The surface covered by this nanobody lies across the β-strands of a cold-shock protein from Alphaproteobacteria. Aromatic side chains stand exposed on the strands, and the loops around them carry polar and charged residues.

Target sequence: MALGTVKWFSTTKGYGFIRPDEGARDIFVHITALRRSGLAGLVEGERVEFELTQDSEGKASATSLRLLASAPQDKGAPDPSGD

Starting nanobody: QVQLQESGGGSVQAGGSLTLSCAASGYTIYIIGMGWFRQAPGKENEGVAAIRLFDGATTYADSVKGRFTISRDNAKDTVYLRMNSLKPEDTAIYYCASEEPSPDEDPEFAYWGQGTQVTVSS

Structure prediction before any mutation:
């Protein structure tokens, strides 16, 4: 699974791109992959988790997408300051 | 890598019909559109028909409007070109091509099949 931020998405064009947290290339996402993930669309700036598929030329696409709203990112680890 | 495999070409008499098919395989999740192009001997490559896979929107060359229909199989990465009322001037090698998306540019037809011959005799 990879993390990224929605660069843009167009329901008129039926696709968009995600800026991944790691890597140099924007990640293609098709509206069909969103619908299979239970999403109607994406909004610029949204945080997403997704599976990444790449070809041999480094072109990539996103599948199995999930929005990272105020998701439970709490790992149960104590505050490093120890208070 | 996307591979495109055309089929359905052949010889037919004028007024006849043929249906070409193009199956995409490999890294097909990157395909946003598909189209057909043709090249007759001694002529430049010309666009024939294209379909946007998301919503099925189609475009056609004026020379084939009303005679040719592009369509897709929603369950597979396959497109068809139904050619009716064929004329000798439709004789050409027909190529399938797929569009590749770009984050900052308009899409381009980036992958091409090897072509299938269509011959229309009078």
């Amino acid at each position: 699974m990879a993390l990224g931020t929605v660069k843009w998405f167009s329901t008129t064009k039926g696709y968009g791109f995600i800026r991944p947290d790691e890597g140099a290339r924007d990640i293609f996402v098709h509206i069909t992959a969103l619908r299979r993930s239970g999403l109607a669309g994406l909004v610029e700036g949204e945080r997403v988790e997704f599976e990444l598929t790449q070809d041999s030329e480094g072109k990539a696409s996103a599948t199995s997408l999930r929005l990272l709203a105020s998701a439970p990112q709490d790992k149960g680890a104590p505050d490093p300051s120890g208070d | 890598q996307v591979q495109l495999q055309e089929s359905g070409g052949g010889s037919v008499q004028a007024g006849g019909s043929l249906t070409l098919s193009c199956a995409a395989s490999g890294y097909t999740i990157y395909i946003i559109g598909m189209g057909w192009f043709r090249q007759a001997p001694g002529k430049e490559n010309e666009g024939v028909a294209a379909i946007r896979l998301f919503d099925g929107a189609t475009t056609y060359a004026d020379s084939v409007k009303g005679r040719f229909t592009i369509s897709r199989d929603n369950a597979k990465d396959t497109v068809y070109l139904r050619m009716n009322s064929l004329k000798p001037e439709d004789t050409a090698i027909y190529y399938c091509a797929s569009e590749e998306p770009s984050p900052d540019e308009d899409p381009e037809f980036a992958y091409w099949g090897q072509g299938t011959q269509v011959t229309v005799s009078s």

All structures and binding effects here were computed, not measured. Numbering runs sequentially along each chain and follows no antibody scheme.

Following I32E in CDR1 and F54L in CDR2, the complex was predicted to be less stable. Neither this variant nor the starting design had a reliable placement on the target, so contacts could not explain the difference. Both swaps were dropped.

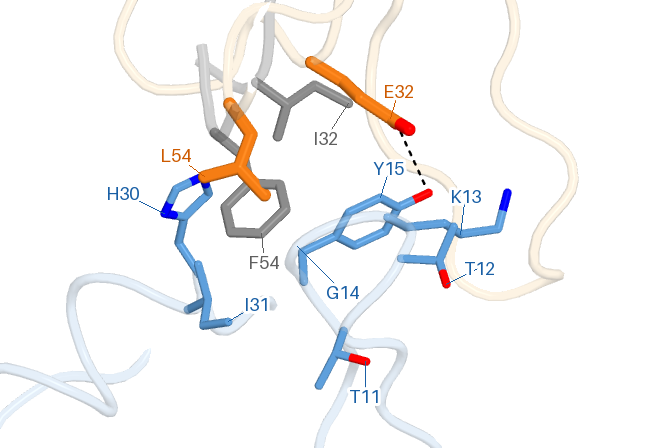
I32E and F54L near target Thr12, Lys13 and Tyr15, with old side chains gray, new ones orange and target residues blue. Here and below, any dashes link polar atoms that lie close in one sampled model; the description keeps to bonds found in a majority of the models.

By the model's reckoning, the P101F variant was a weaker binder than the running best, still the starting design. With proline or phenylalanine at this CDR3 position, the docking was too uncertain to interpret. Proline stayed.

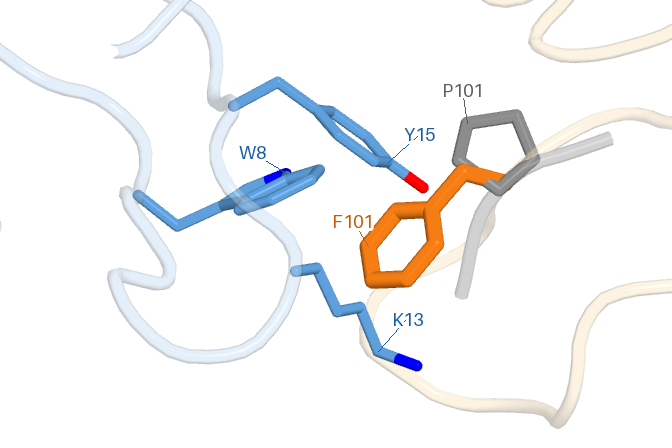
P101F near target Trp8, Lys13 and Tyr15, with the old binder laid onto the new pose.

Think of Y30R, in CDR1, as a predicted upgrade to binding. The nanobody now settled into a defined position, with Arg30 lying against target Phe28 and Lys59 and hydrogen-bonding to the backbone of Ala60. Arginine offers a long stem for packing and a tip rich in hydrogen-bond donors, a combination that plausibly anchored the loop. This became the running best.

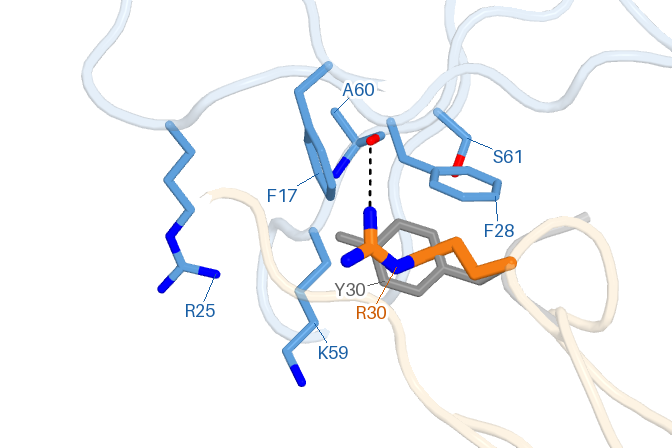
Y30R among target Phe28, Lys59, Ala60 and Ser61.

G26Y and F54W together were expected to raise affinity. In CDR1, Gly26 had made no lasting contact, whereas Tyr26 hydrogen-bonded to target Glu57. Trp54 kept the phenylalanine's packing against target Thr12, Lys13, Gly14 and Ile31 and added hydrogen bonds to the backbone of Thr12 and Lys13; an indole has an NH that a phenyl ring lacks. Binder Tyr27 let go of target Thr53 and Gln54, while binder Ile29 and Arg52 gained packing. Both swaps were kept, their contributions unresolved.

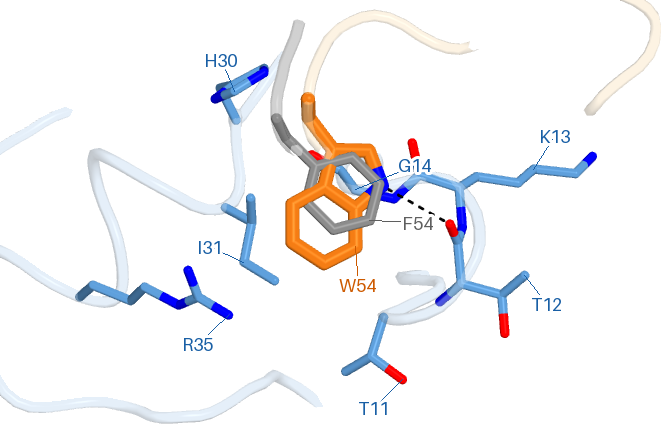
F54W beside target Thr12, Lys13, Gly14 and Ile31.

Following I29P, the modelled complex was more stable. Ile29 had rested on target Phe28 and His30, but Pro29 touched only His30, and binder Trp54 lost its packing against target Thr12. The contacts therefore did not explain the gain; proline may have stiffened CDR1 in a useful shape. It was carried forward.

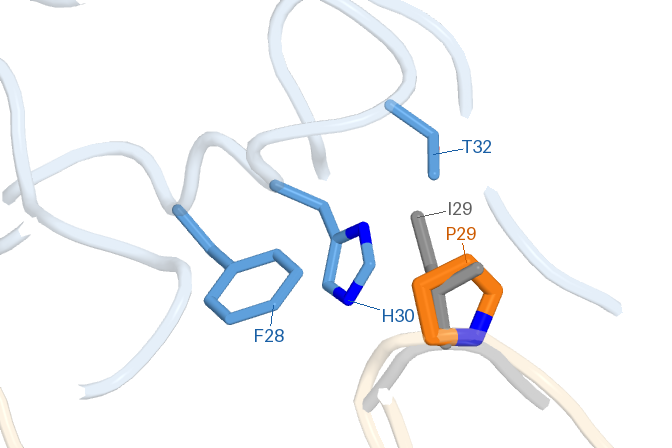
I29P near target Phe28, His30 and Thr32.

The variant with P29S and R52G was, by the model's reckoning, a weaker binder than the running best. Ser29 still met target His30, but Gly52, in CDR2, gave up the arginine's packing against target Thr12 and Lys13 and its hydrogen bond to the Thr12 backbone. Binder Trp54 also lost its hydrogen bonds to that loop and picked up target His30 and Thr32. Either swap could have contributed, and neither was kept.

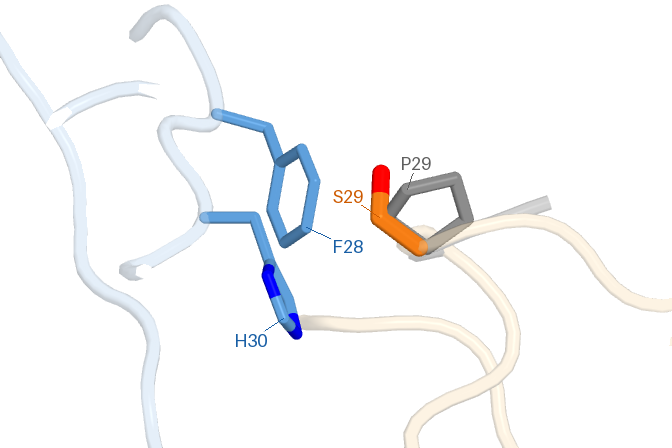
P29S beside target Phe28 and His30.

S102I, in CDR3, amounted to a predicted downgrade. Serine and isoleucine both merely grazed the target's aromatic patch, and the larger changes lay nearby. Binder Pro103 lost a backbone hydrogen bond to target Lys7, binder Glu105 lost its packing against target Trp8 and its salt bridge to Lys13, and binder Asp104 approached the like-charged target Asp26. The branched side chain may have shifted the loop. Serine stayed.

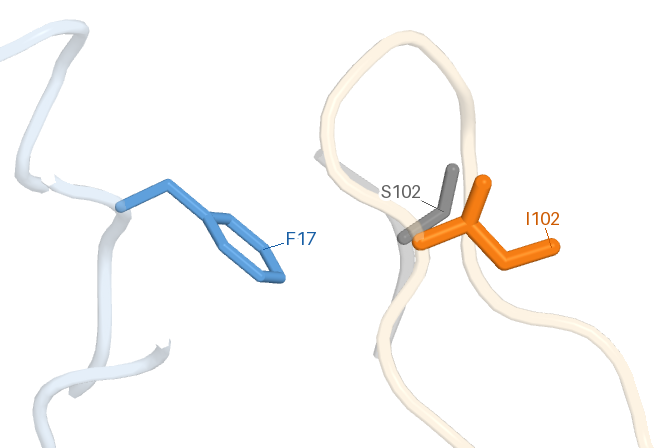
S102I next to target Phe17.

E100W with S102H was expected to raise affinity. Glu100 had formed a salt bridge with target Lys59, yet Trp100 found no steady partner, and His102 only brushed target Trp8 and Phe17. Several changes seen with S102I recurred, including the lost bond to target Lys7, so they were not decisive by themselves. One possible benefit was that binder Arg30 no longer crowded the positive charge of target Lys59, but the contacts explained little. The pair entered the running best.

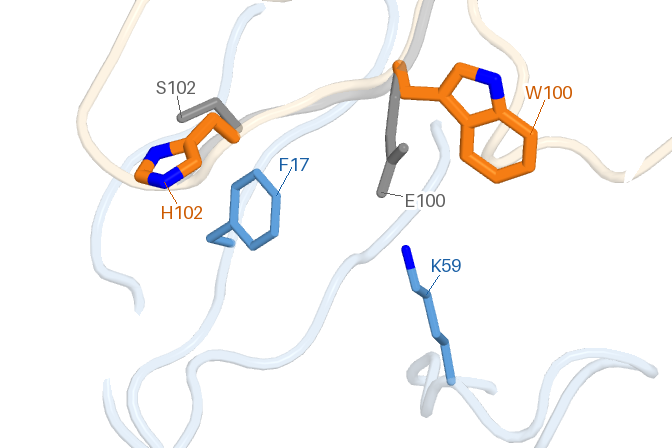
E100W and S102H with target Phe17 and Lys59.

Following R52N, the complex was predicted to be far less stable. The short asparagine hardly reached target Thr12 and Lys13, where arginine had packed and hydrogen-bonded. As in the Gly52 variant, binder Trp54 lost its hydrogen bonds to that loop, and here it also left target Lys13 and met Arg35. This suggested that Arg52 helped hold the tryptophan in place. Arginine was retained.

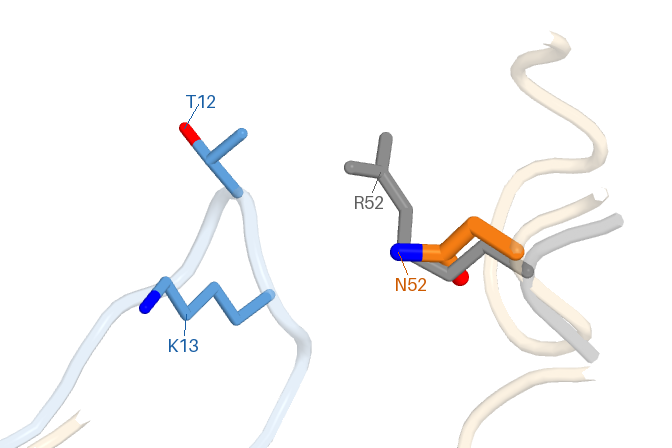
R52N facing target Thr12 and Lys13.

By the model's reckoning, the variant with D55E and E105H was about as good a binder as the running best. Binder Asp55 had skimmed target Thr12, and Glu55 skimmed Lys13 as well; position 105 had no steady contact before or after. Binder Arg52 lost its hold on the target loop, while Trp54 kept its hydrogen bonds and gained packing against target His30, Thr32 and Arg35, perhaps in compensation. The running best was unchanged.

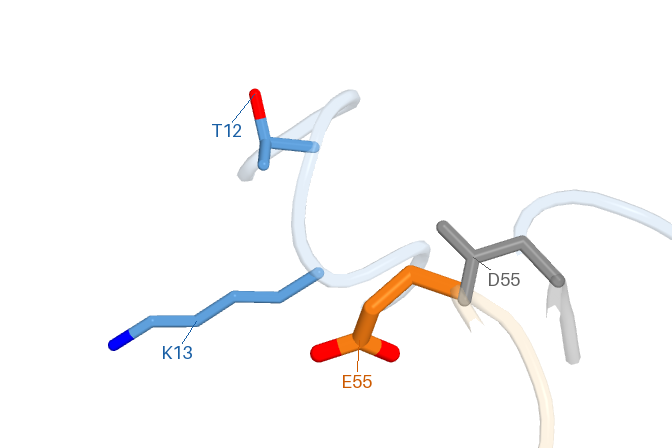
Binder swap D55E near target Thr12 and Lys13.

Think of P101D with P103L, both in CDR3, as a large downgrade to predicted binding. Pro101 had rested on target Tyr15, Phe17 and Phe28, and Pro103 on target Phe17 and Asp26, with a backbone hydrogen bond to Trp8. The variant found no trustworthy position on the target. A carboxylate is probably a poor match for those aromatic faces, but either swap could have unsettled the loop. Both were dropped.

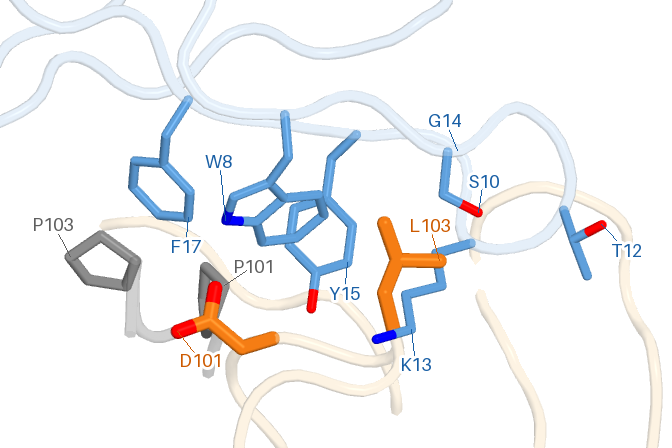
P101D and P103L near target Trp8, Tyr15 and Phe17, with the variant laid onto the earlier design's pose.

R30V in the binder was expected to lower affinity. Valine still sat against target Phe28 but lost the arginine's contact with Lys59 and its hydrogen bond to the Ala60 backbone. Hydrophobic contact alone apparently fell short at a site that also rewarded reach and a polar tip. Arg30 stayed.

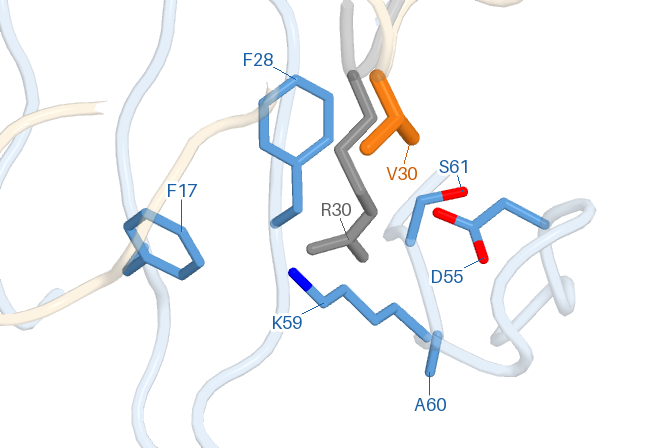
R30V among target Phe28, Lys59 and Ala60.

Following D55E alone in the binder, the modelled complex was about equally stable. The earlier trade reappeared, with binder Arg52 releasing target Thr12 and Lys13 while binder Trp54 gained packing, so that rearrangement did not require E105H. It also hinted that the arginine's direct contacts were dispensable as long as the tryptophan stayed hydrogen-bonded. The swap was not adopted.

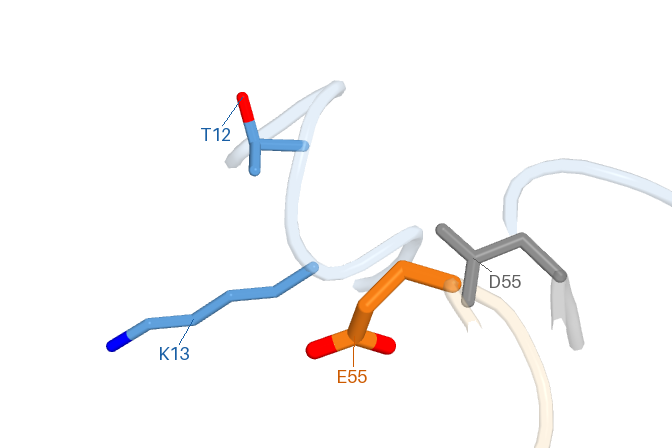
Binder swap D55E beside target Thr12 and Lys13.

The variant with E105H and Y111R was, in the model, a stronger binder than the running best. In CDR3, Tyr111 had had no regular partner, whereas Arg111 formed a salt bridge with target Glu57. Position 105 remained off the interface. Since E105H had made little difference alongside D55E, the new charge pair was the likelier cause, although Y111R was not tried alone. Both swaps were carried forward.

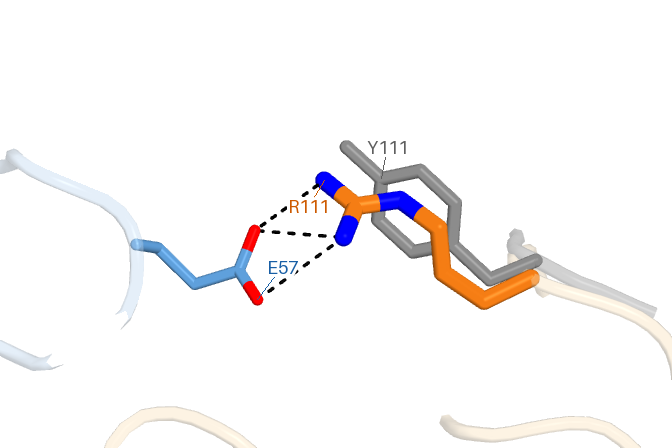
Y111R opposite target Glu57.

P101V came out as a large predicted downgrade. Pro101 had nestled against target Tyr15, Phe17 and Phe28, and with valine the nanobody could no longer be placed reliably. Proline rings stack well on aromatic faces and also restrain the backbone. Valine is similar in size and hydrophobic, so ring shape or rigidity probably mattered. Proline was kept.

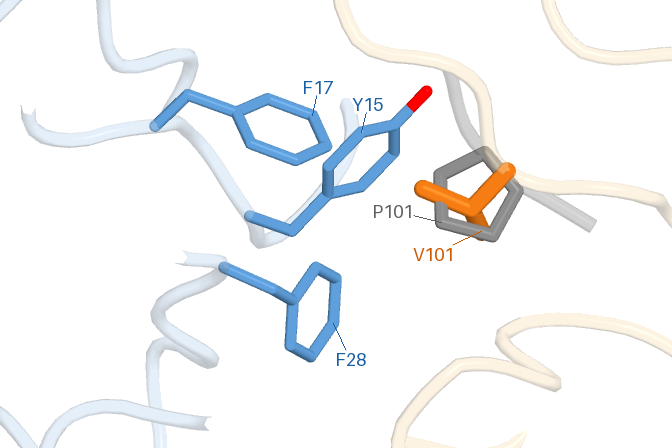
P101V with target Tyr15, Phe17 and Phe28.

P103L with P107I was expected to lower affinity sharply. Pro103 had lain against target Phe17 and Asp26, its backbone hydrogen-bonded to Trp8, while Pro107 had only glanced off target Tyr15. The variant had no dependable binding geometry. Pro103 had more contact to lose, but either proline might have shaped CDR3, and both were retained.

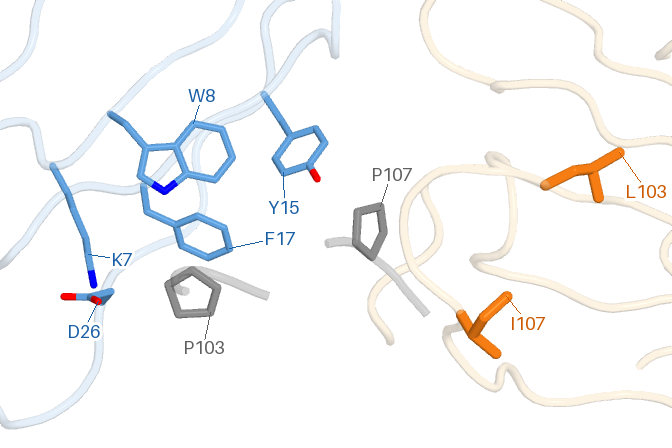
P103L and P107I near target Trp8, Tyr15, Phe17 and Asp26, with the variant laid onto the earlier design's pose.

Following Y27V and R30N, the computed complex was less stable. Tyr27 had made only light contact with target His30, which valine lost. Asn30 preserved packing against target Phe28 and Lys59 and a hydrogen bond to Ser61. It lacked, however, the bond to the Ala60 backbone and the salt bridge that Arg30 by then made with target Asp55. That fitted a preference for length and positive charge, though Y27V may have shared the cost. Neither swap was kept.

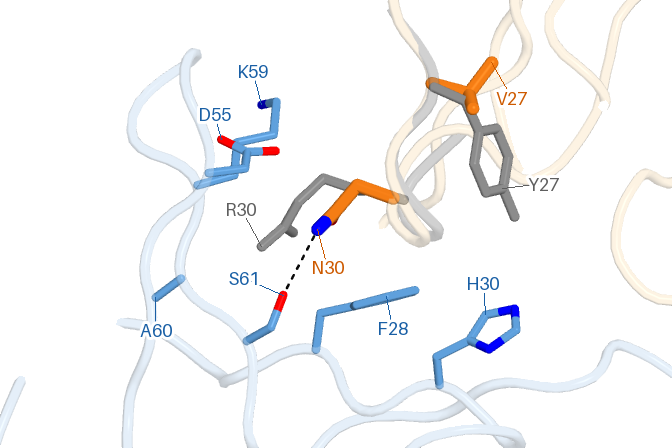
Y27V and R30N among target Phe28, His30, Asp55, Ala60 and Ser61.

By the model's reckoning, the variant with P101L and P103I was a far weaker binder than the running best. The prolines had together covered target Tyr15, Phe17 and Phe28, and without them no clear docking emerged. Larger aliphatic side chains seemed unable to stand in for the rings, in line with P101V. The variant was discarded.

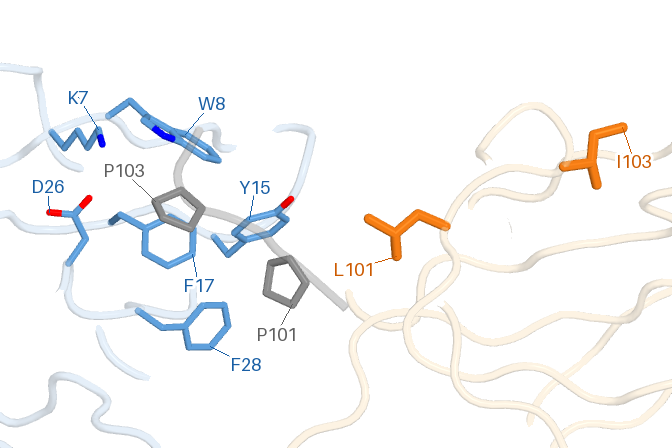
P101L and P103I near target Trp8, Tyr15, Phe17 and Phe28, with the variant laid onto the earlier design's pose.

The best design overall was the one completed by E105H and Y111R, which also carried G26Y, I29P, Y30R, F54W, E100W and S102H. It was predicted to bind far better than the start, with a confidently modelled interface.

Final nanobody: QVQLQESGGGSVQAGGSLTLSCAASYYTPRIIGMGWFRQAPGKENEGVAAIRLWDGATTYADSVKGRFTISRDNAKDTVYLRMNSLKPEDTAIYYCASEWPHPDHDPEFARWGQGTQVTVSS

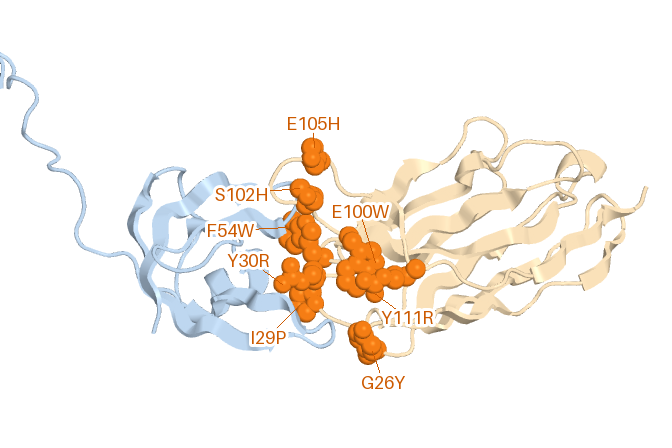
The whole final complex, with the target pale blue, the binder pale orange and side chains that differ from the start as orange spheres.

Against this target, the predictions favored CDR3 prolines over the aromatic strands, with direct evidence for Pro101 and support from paired swaps for Pro103. Binder Ile32 also lay on target Tyr15 and Phe28, though it was never changed alone. At binder position 30 they favored arginine, long enough to cross target Phe28 and bond with Asp55, Ala60 and Ser61. In CDR2 they favored Trp54 hydrogen-bonded to the backbone of target Thr12 and Lys13, apparently supported by binder Arg52. Target Glu57 drew a hydrogen bond from binder Tyr26, a salt bridge from Arg111 and, in the final model, packing from Trp100, while binder Pro29 may have helped through loop shape.

The swaps tried at binder positions 55 and 105 seemed to matter little. What the predictions disfavored was shortening Arg30 or Arg52, placing isoleucine at 102, or trading the CDR3 prolines for other side chains, even hydrophobic ones that might look well suited to an aromatic surface.